# Minibinder design against an Adlercreutzia equolifaciens phage-domain protein

This site asks a binder to cover exposed hydrophobic side chains while accommodating the acidic and basic residues around them. The target is the conserved phage C-terminal domain-containing protein from Adlercreutzia equolifaciens, possibly a single domain of it. All structures and effects described here come from computational prediction, not measurement.

Target sequence: QEQETRPAEPPEPSVFDVAEPSDEDVRRVVSCINRVARKRLSADTPSVREPIAIRLAQGRTVDELCSVATCKARQWAGWEQAKARLVPKTLFGRKFDEYLADAEEGGGSDAEDERYSGAW

Starting 64-residue minibinder: NRSITARELVEIYRLVKRELLRQAKSPEQRRRAERLARRFITYVYMMYADDEELWEGFKRLLAQ

The two are predicted to dock like this:
Amino acid sequence: QEQETRPAEPPEPSVFDVAEPSDEDVRRVVSCINRVARKRLSADTPSVREPIAIRLAQGRTVDELCSVATCKARQWAGWEQAKARLVPKTLFGRKFDEYLADAEEGGGSDAEDERYSGAW
Amino acid sequence: NRSITARELVEIYRLVKRELLRQAKSPEQRRRAERLARRFITYVYMMYADDEELWEGFKRLLAQ
Repeated sequence: QEQETRPAEPPEPSVFDVAEPSDEDVRRVVSCINRVARKRLSADTPSVREPIAIRLAQGRTVDELCSVATCKARQWAGWEQAKARLVPKTLFGRKFDEYLADAEEGGGSDAEDERYSGAW
Repeated sequence: NRSITARELVEIYRLVKRELLRQAKSPEQRRRAERLARRFITYVYMMYADDEELWEGFKRLLAQ
């Protein structure tokens, strides 16, 4: 019954023990964005890497992030500012849940109702 | 519903960075602390994104 629980203290948990998202997964997402948005982003640039790493650390997959990028690249084709907005901080930022939902529902269609939503 | 200012963003960044560096016990952990602080503030900025003036204000205040 007695535990020989030594007075030696167990190692304290550390914020530094949490696994880092895979560099390869980050590079895969960057490659996808570069292809669909015709960009030359580098995975070594913090402003590019970190938004991707954040979503991967939250449990999102490379395929999900790439689906968002592909969906928005298609949906925003023809919009003059689209290329500037097809970047990780916009794609995976505040509206990410909405963009992911769009991609999962086939929101990559021309989305006539969304772009030209009825008169108000 | 918006509410964070550039000054508040700087204060959050400095607080988080200072705390992570306080916990770091090796040169490697110090480098990781700086990366984690940047990741955290990037997340905060992402949640209030599409405000380039906010981000420029943040950078300007950090330079002081």

Binder helix 2 supplies most of the starting interface. One end, helped by helix 1, surrounds target Val15 and Phe16. The middle covers target Pro51 and Ile54 and pairs with target Glu20 and Glu50, while the far end and the residues beyond it meet target Lys89 and Arg94. Each round mutates the current lead, meaning the best binder so far.

## The loop after helix 2 and the basic patch

In round 1, the Ala49Gln variant is predicted to be about as able to bind the target as the starting design. Binder Ala49, in the loop, only grazes target Arg94. The longer glutamine also brushes target Lys89 but makes no firm contact, and the mutation is not kept.

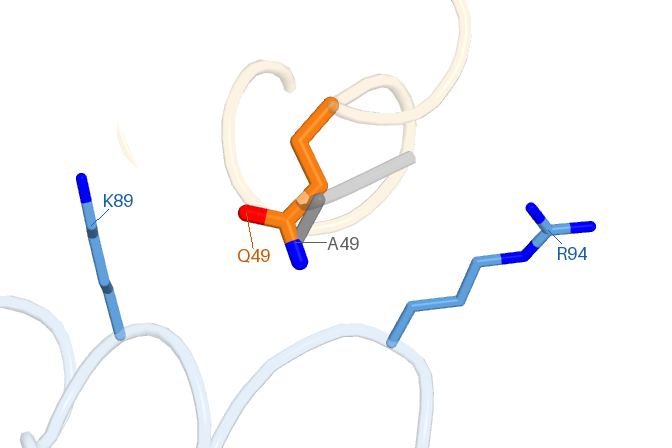
Ala49Gln beside target Lys89 and Arg94, with the old side chain gray, the new one orange and target residues blue. Dashes in these pictures mark polar contacts in a single prediction; only those that persist from model to model count as bonds in the text.

In round 2, predicted affinity after Arg38Asp + Asp50Arg stands far above that of the starting design. On helix 2, binder Arg38 skims target Pro46, whereas the aspartate also lightly meets target Arg49 and Glu50. Binder Arg35 now rests against target Arg49. In the loop, binder position 50 trades a salt bridge with target Arg94 for a like charge beside it, normally a penalty. Removing positive charge near target Arg49 may help, but the contacts do not readily explain the gain. Both mutations carry forward.

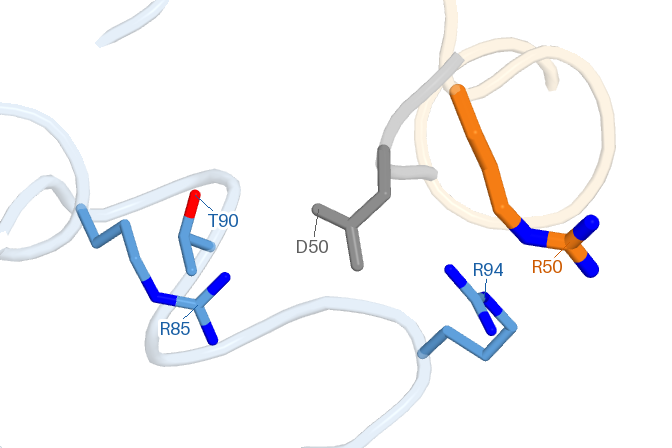
Asp50Arg with target Arg85, Thr90 and Arg94.

In round 3, Gln29Ile + Tyr45Gln + Met46Asp + Arg50His leaves the design a far weaker predicted binder. In the current lead, binder Gln29 lies against target Phe16, Tyr45 against target Lys89, and Met46 across target Pro51, Ile54, Lys89 and Gly93. The variant cannot be placed reliably on the target and is dropped. Putting a carboxylate into the methionine's largely nonpolar seat is one plausible cause.

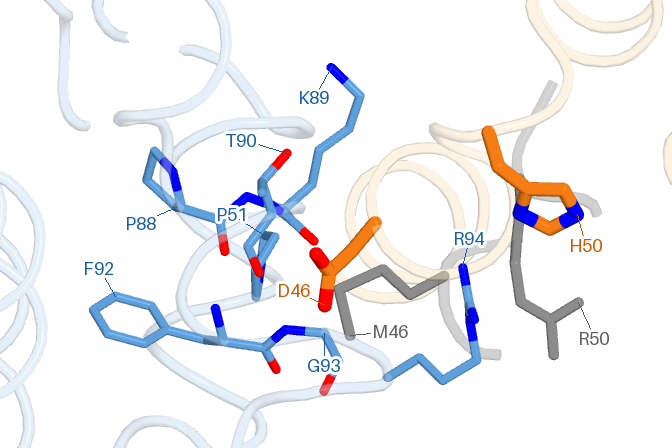
Met46Asp and Arg50His, overlaid on the earlier design's pose, with target Pro51, Lys89, Gly93 and Arg94.

## Helix 2, target Phe16 and the acidic patch

If the binder undergoes Arg32Gln + Asp38Ser + Arg39Gln + Tyr43His, as in round 4, its complex is expected to form far less readily. Binder Arg32 hydrogen-bonds to the backbone of target Phe16 and Val18 and pairs with target Glu20. Binder Arg39 bridges target Glu20 and Glu50, and Tyr43 covers target Ile54. Neutral glutamines cannot replace those salt bridges, which may be why no dependable arrangement emerges. The current lead stays.

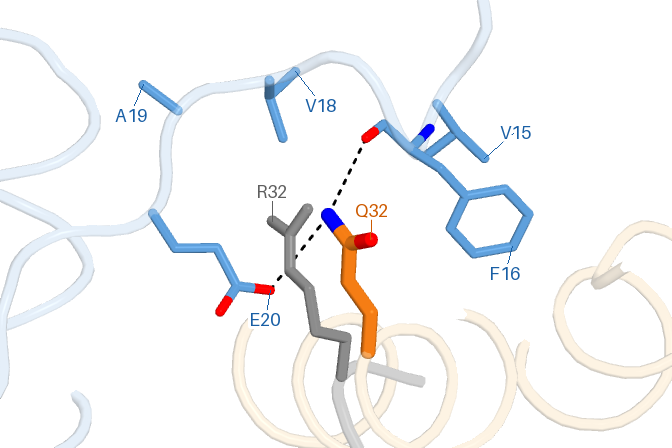
Arg32Gln with target Phe16, Val18 and Glu20.

Binding-wise, round 5's Arg32Glu + Ala33Lys variant is predicted to be severely impaired. Both original helix 2 residues sit against target Phe16, and the variant has no convincing docked position. Glutamate cannot donate the arginine's hydrogen bonds and probably repels target Glu20, while lysine may crowd the aromatic ring. Neither is kept.

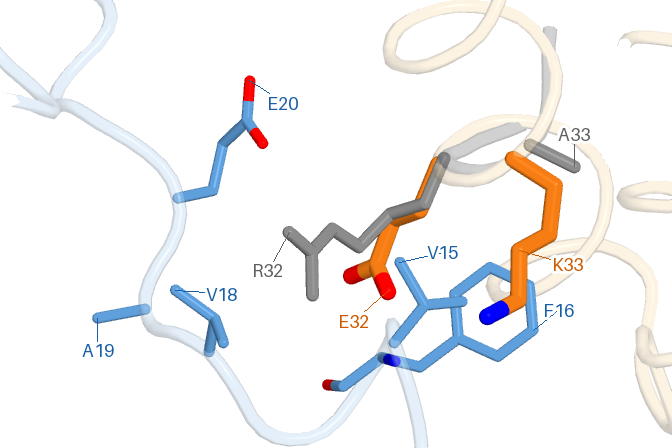
Arg32Glu and Ala33Lys, overlaid on the earlier design's pose, with target Phe16, Val18 and Glu20.

Swap in Gln29Thr + Arg35Gln + Arg39Asn + Arg50Asp for round 6, and the design ends up a far weaker predicted binder. Binder Arg35 loses its salt bridges to target Glu20 and Asp23, and Arg39 those to target Glu20 and Glu50. The binder docks differently: its positions 29 and 35 lack steady contacts, Asn39 hydrogen-bonds to target Arg85, and Asp50 to target Gln75. The arginines may therefore help orient helix 2. The variant is discarded.

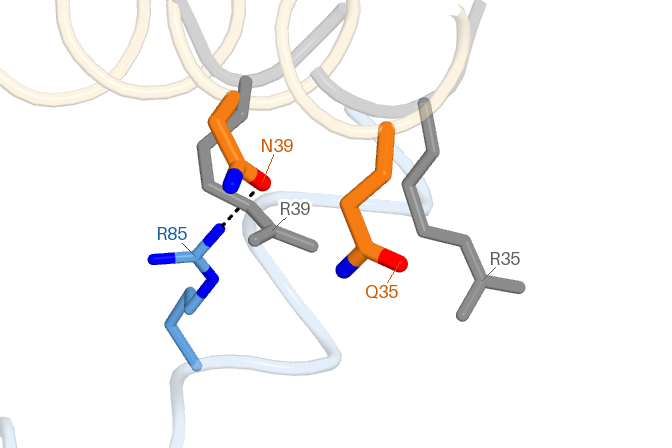
Arg39Asn and Arg35Gln with target Arg85, the old binder overlaid on the new pose.

In round 7, Ala33Phe is predicted to leave the binder far less able to bind the target. Binder Ala33 fits its methyl group against target Phe16, and with phenylalanine there is no reliable complex. This lone mutation suggests that the space is too tight for a second ring. Alanine stays.

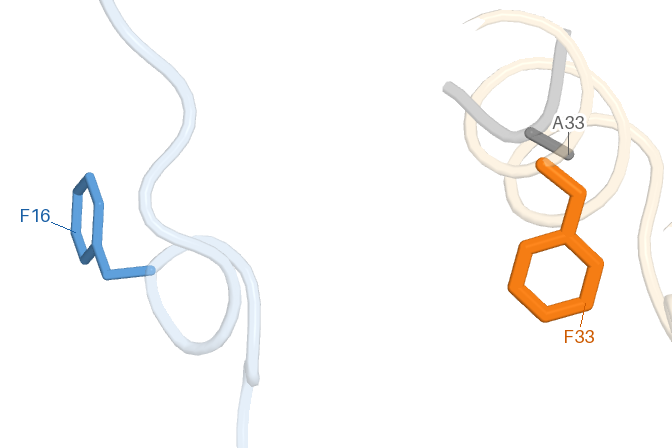
Ala33Phe with target Phe16.

In round 8, computed affinity after Gln29Ile + Arg32Gly + Ala33Leu + Met46Asp stands far below that of the current lead. Three binder residues around target Phe16 change together, and aspartate again replaces the methionine over target Pro51 and Ile54. The variant's placement is uncertain, and it is dropped. Lost hydrogen bonds, a helix loosened by glycine, crowding and buried charge could each contribute.

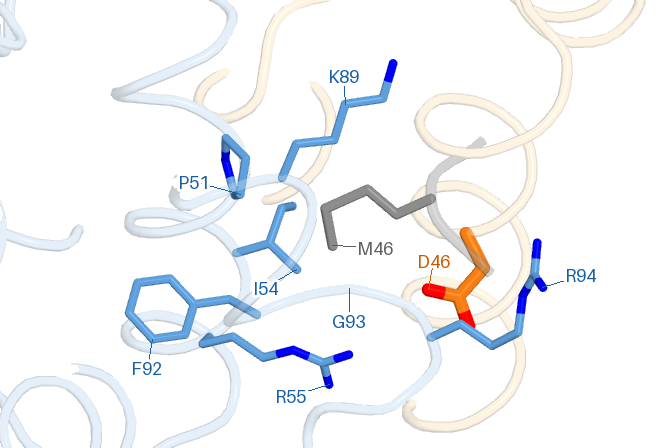
Met46Asp with target Pro51, Ile54, Lys89 and Gly93.

## Nonpolar contacts and their charged neighbors

In round 9, Leu20Phe leaves the design a far weaker modelled binder. Both side chains reach from binder helix 1 to target Val15. Binder Gln23 gains packing and a hydrogen bond to that valine's backbone, while binder Arg35 loses its salt bridge to target Asp23. The bulkier ring may shift the fit, though these changes hardly explain so large a drop. Leucine stays.

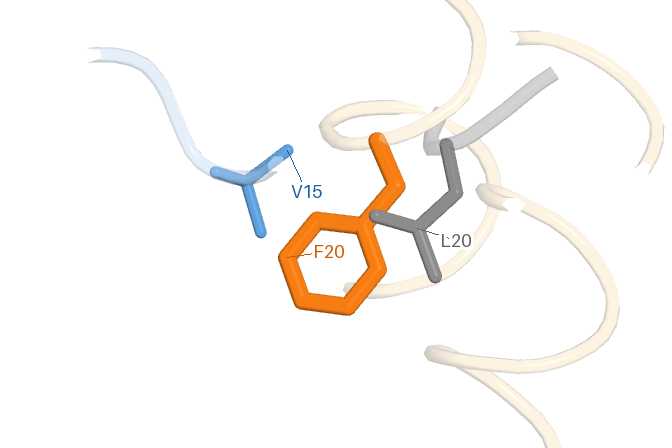
Leu20Phe with target Val15.

If the binder undergoes Leu36Ala + Glu52Phe in round 10, its complex is expected to form much less readily. Binder Leu36, on helix 2, presses against target Phe16, and Glu52, on helix 3, pairs with target Lys89. The variant finds no trustworthy placement, perhaps because it sheds both hydrophobic cover and a salt bridge. It is not kept.

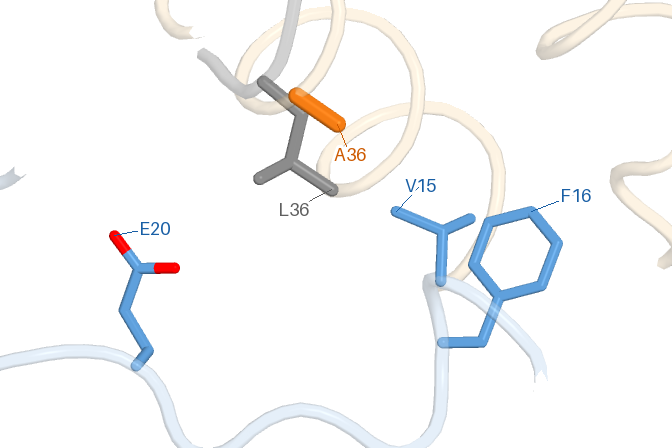
Leu36Ala with target Val15, Phe16 and Glu20.

Binding-wise, round 11's Ala33Leu + Arg35Ala + Met46Glu + Glu52Leu variant is computed to be greatly impaired. It adds bulk beside target Phe16, puts a charge over target Pro51 and Ile54, and removes salt-bridge partners of target Glu20, Asp23 and Lys89. Any of these could account for the lack of a well-defined complex. The current lead stays.

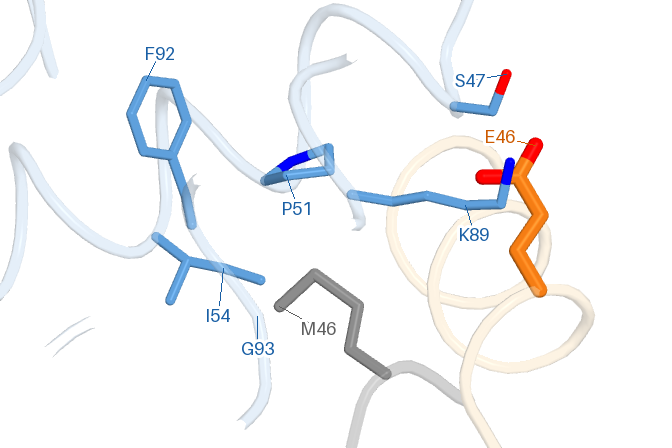
Met46Glu, overlaid on the earlier design's pose, with target Pro51, Ile54, Lys89 and Gly93.

Swap in Leu36His + Arg39Met for round 12, and predicted binding ends up far weaker. Histidine offers target Phe16 a more polar surface than leucine does. Methionine might mimic the arginine's packing against target Ile54, but cannot pair with target Glu20 or Glu50. No reliable docking results, and both mutations are dropped.

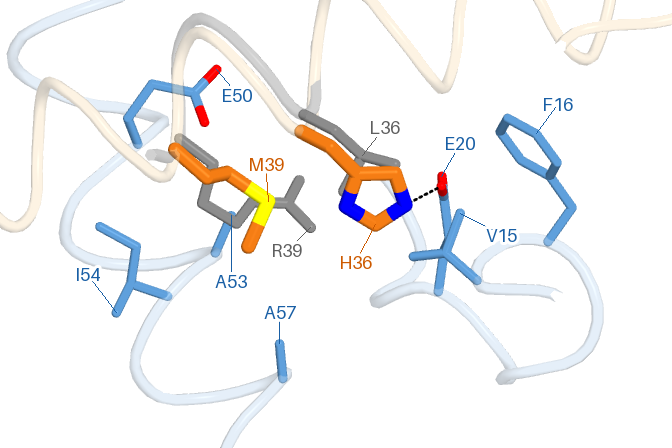
Arg39Met and Leu36His with target Phe16, Glu20, Glu50 and Ile54.

## Helix 3 and the edge at target Ile54

In round 13, Lys59Glu is predicted to leave the binder better able to bind the target. Neither side chain at this helix 3 position touches the target steadily, although binder Arg32 gains packing against target Glu20. The effect is presumably indirect, perhaps through charge interactions within the binder. Lys59Glu joins the current lead.

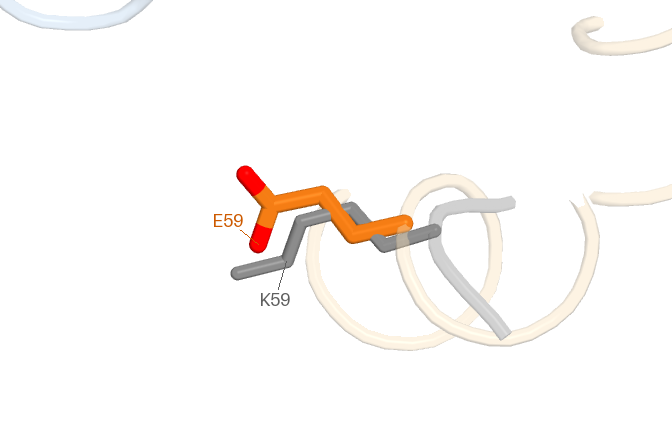
Lys59Glu, with no target residue near enough to draw.

In round 14, expected affinity after Tyr43Ile stands below that of the current lead. Either side chain contacts target Ile54. Binder Leu36 gains contact with target Val15, but Arg32 loses its packing against target Glu20, and binder Met47 its packing against target Arg94. A broad ring may suit this helix 2 site better than a short, beta-branched chain. Tyrosine stays.

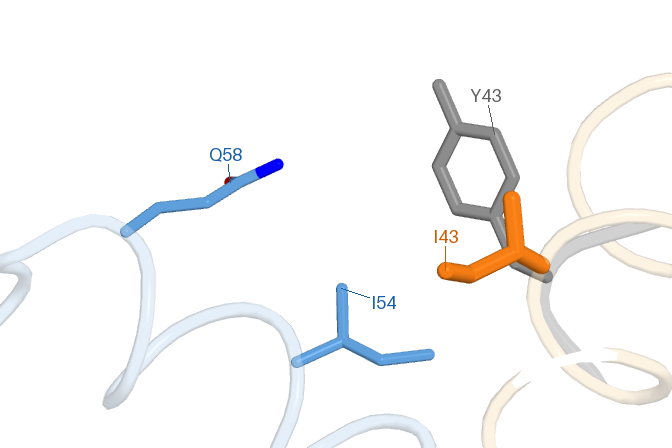
Tyr43Ile with target Ile54 and Gln58.

## The rim around target Phe16 and the binder loop

In round 15, Gln23Met + Gln29His + Asp51Asn + Glu53Ala leaves the design a stronger predicted binder. Binder Met23 on helix 1 and His29 on helix 2 keep the glutamines' contact with target Phe16, and a thioether and a ring may complement it better. Binder Asn51 newly grazes target Trp120 from the loop, while position 53 on helix 3 still makes no steady contact. Binder Ala24 leaves target Phe16, and the two contacts lost in round 14 disappear here too, suggesting they are dispensable. All four mutations carry forward, their separate contributions unknown.

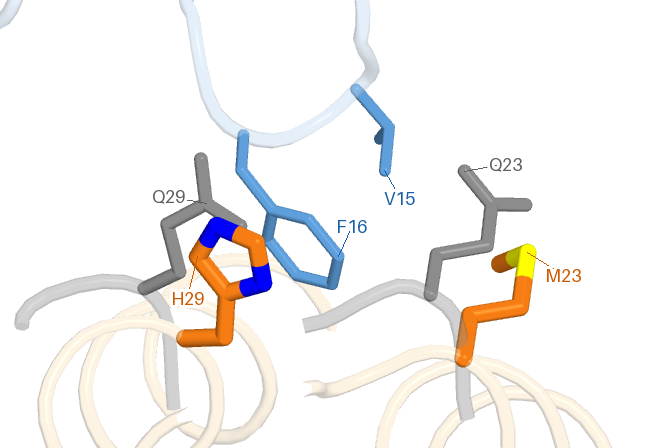
Gln23Met and Gln29His with target Val15 and Phe16.

If the binder undergoes Leu20Ile + Arg32His + Ala49Gln + Arg50Ser in round 16, its complex is expected to form far less readily. Binder position 20 moves from target Val15 to Phe16. Binder His32 still touches that ring and hydrogen-bonds to target Glu20, but lacks the arginine's bonds to the target backbone, a plausible cost. Binder position 49 exchanges a backbone hydrogen bond to target Arg94 for a bond to target Thr90, and Ser50 only brushes target Arg94. Binder Met23 and Trp55 lose packing on target Phe16 and Lys89 respectively, while binder Ala24 and Asp38 gain it on target Phe16 and Glu50. The variant is dropped.

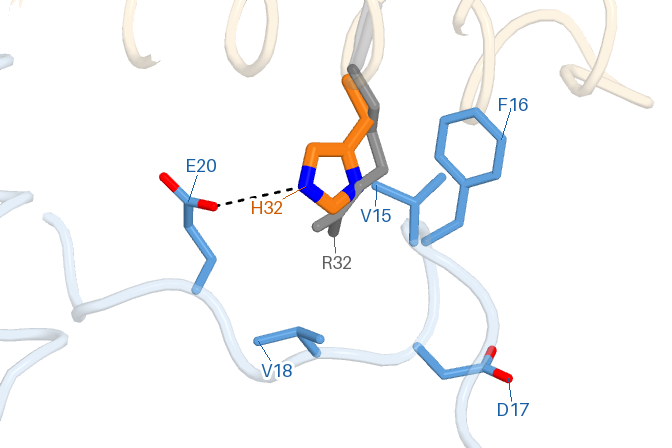
Arg32His with target Phe16, Val18 and Glu20.

## The whole interface

The best design comes from round 15 and is predicted to bind far better than the start. It carries Gln23Met + Gln29His + Arg38Asp + Asp50Arg + Asp51Asn + Glu53Ala + Lys59Glu.

Final sequence: NRSITARELVEIYRLVKRELLRMAKSPEHRRRAERLADRFITYVYMMYARNEALWEGFERLLAQ

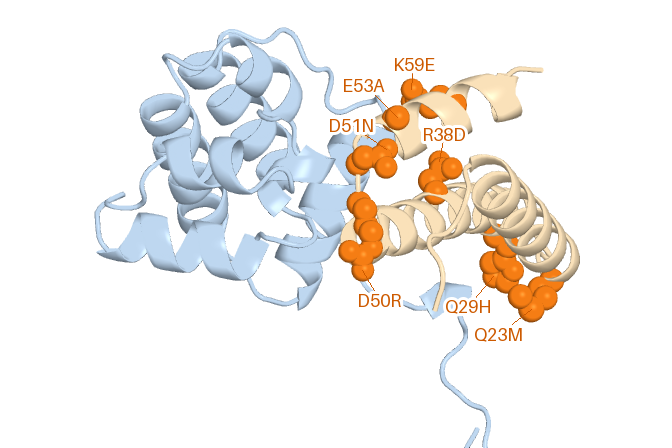
The final complex, with the target pale blue, the binder pale orange and side chains that differ from the start as orange spheres.

The predictions favor a snug enclosure for target Val15 and Phe16, built from binder Leu20, Leu36 and a small Ala33, with Met23 and His29 at the rim. They favor binder arginines at 32, to hydrogen-bond with the target backbone, and at 39, to pair with target Glu20 and Glu50. Over target Pro51 and Ile54, the preferred design keeps uncharged Thr42, aromatic Tyr43 and nonpolar Met46, while its acidic Glu52 pairs with target Arg85. Glutamate is also favored at binder position 59, despite making no steady contact.

Single mutations argue against phenylalanine at binder positions 20 and 33 and isoleucine at 43. Combined mutations argue, less specifically, against replacing Arg32 or Arg39, making position 36 small or polar, and putting an acid at 46.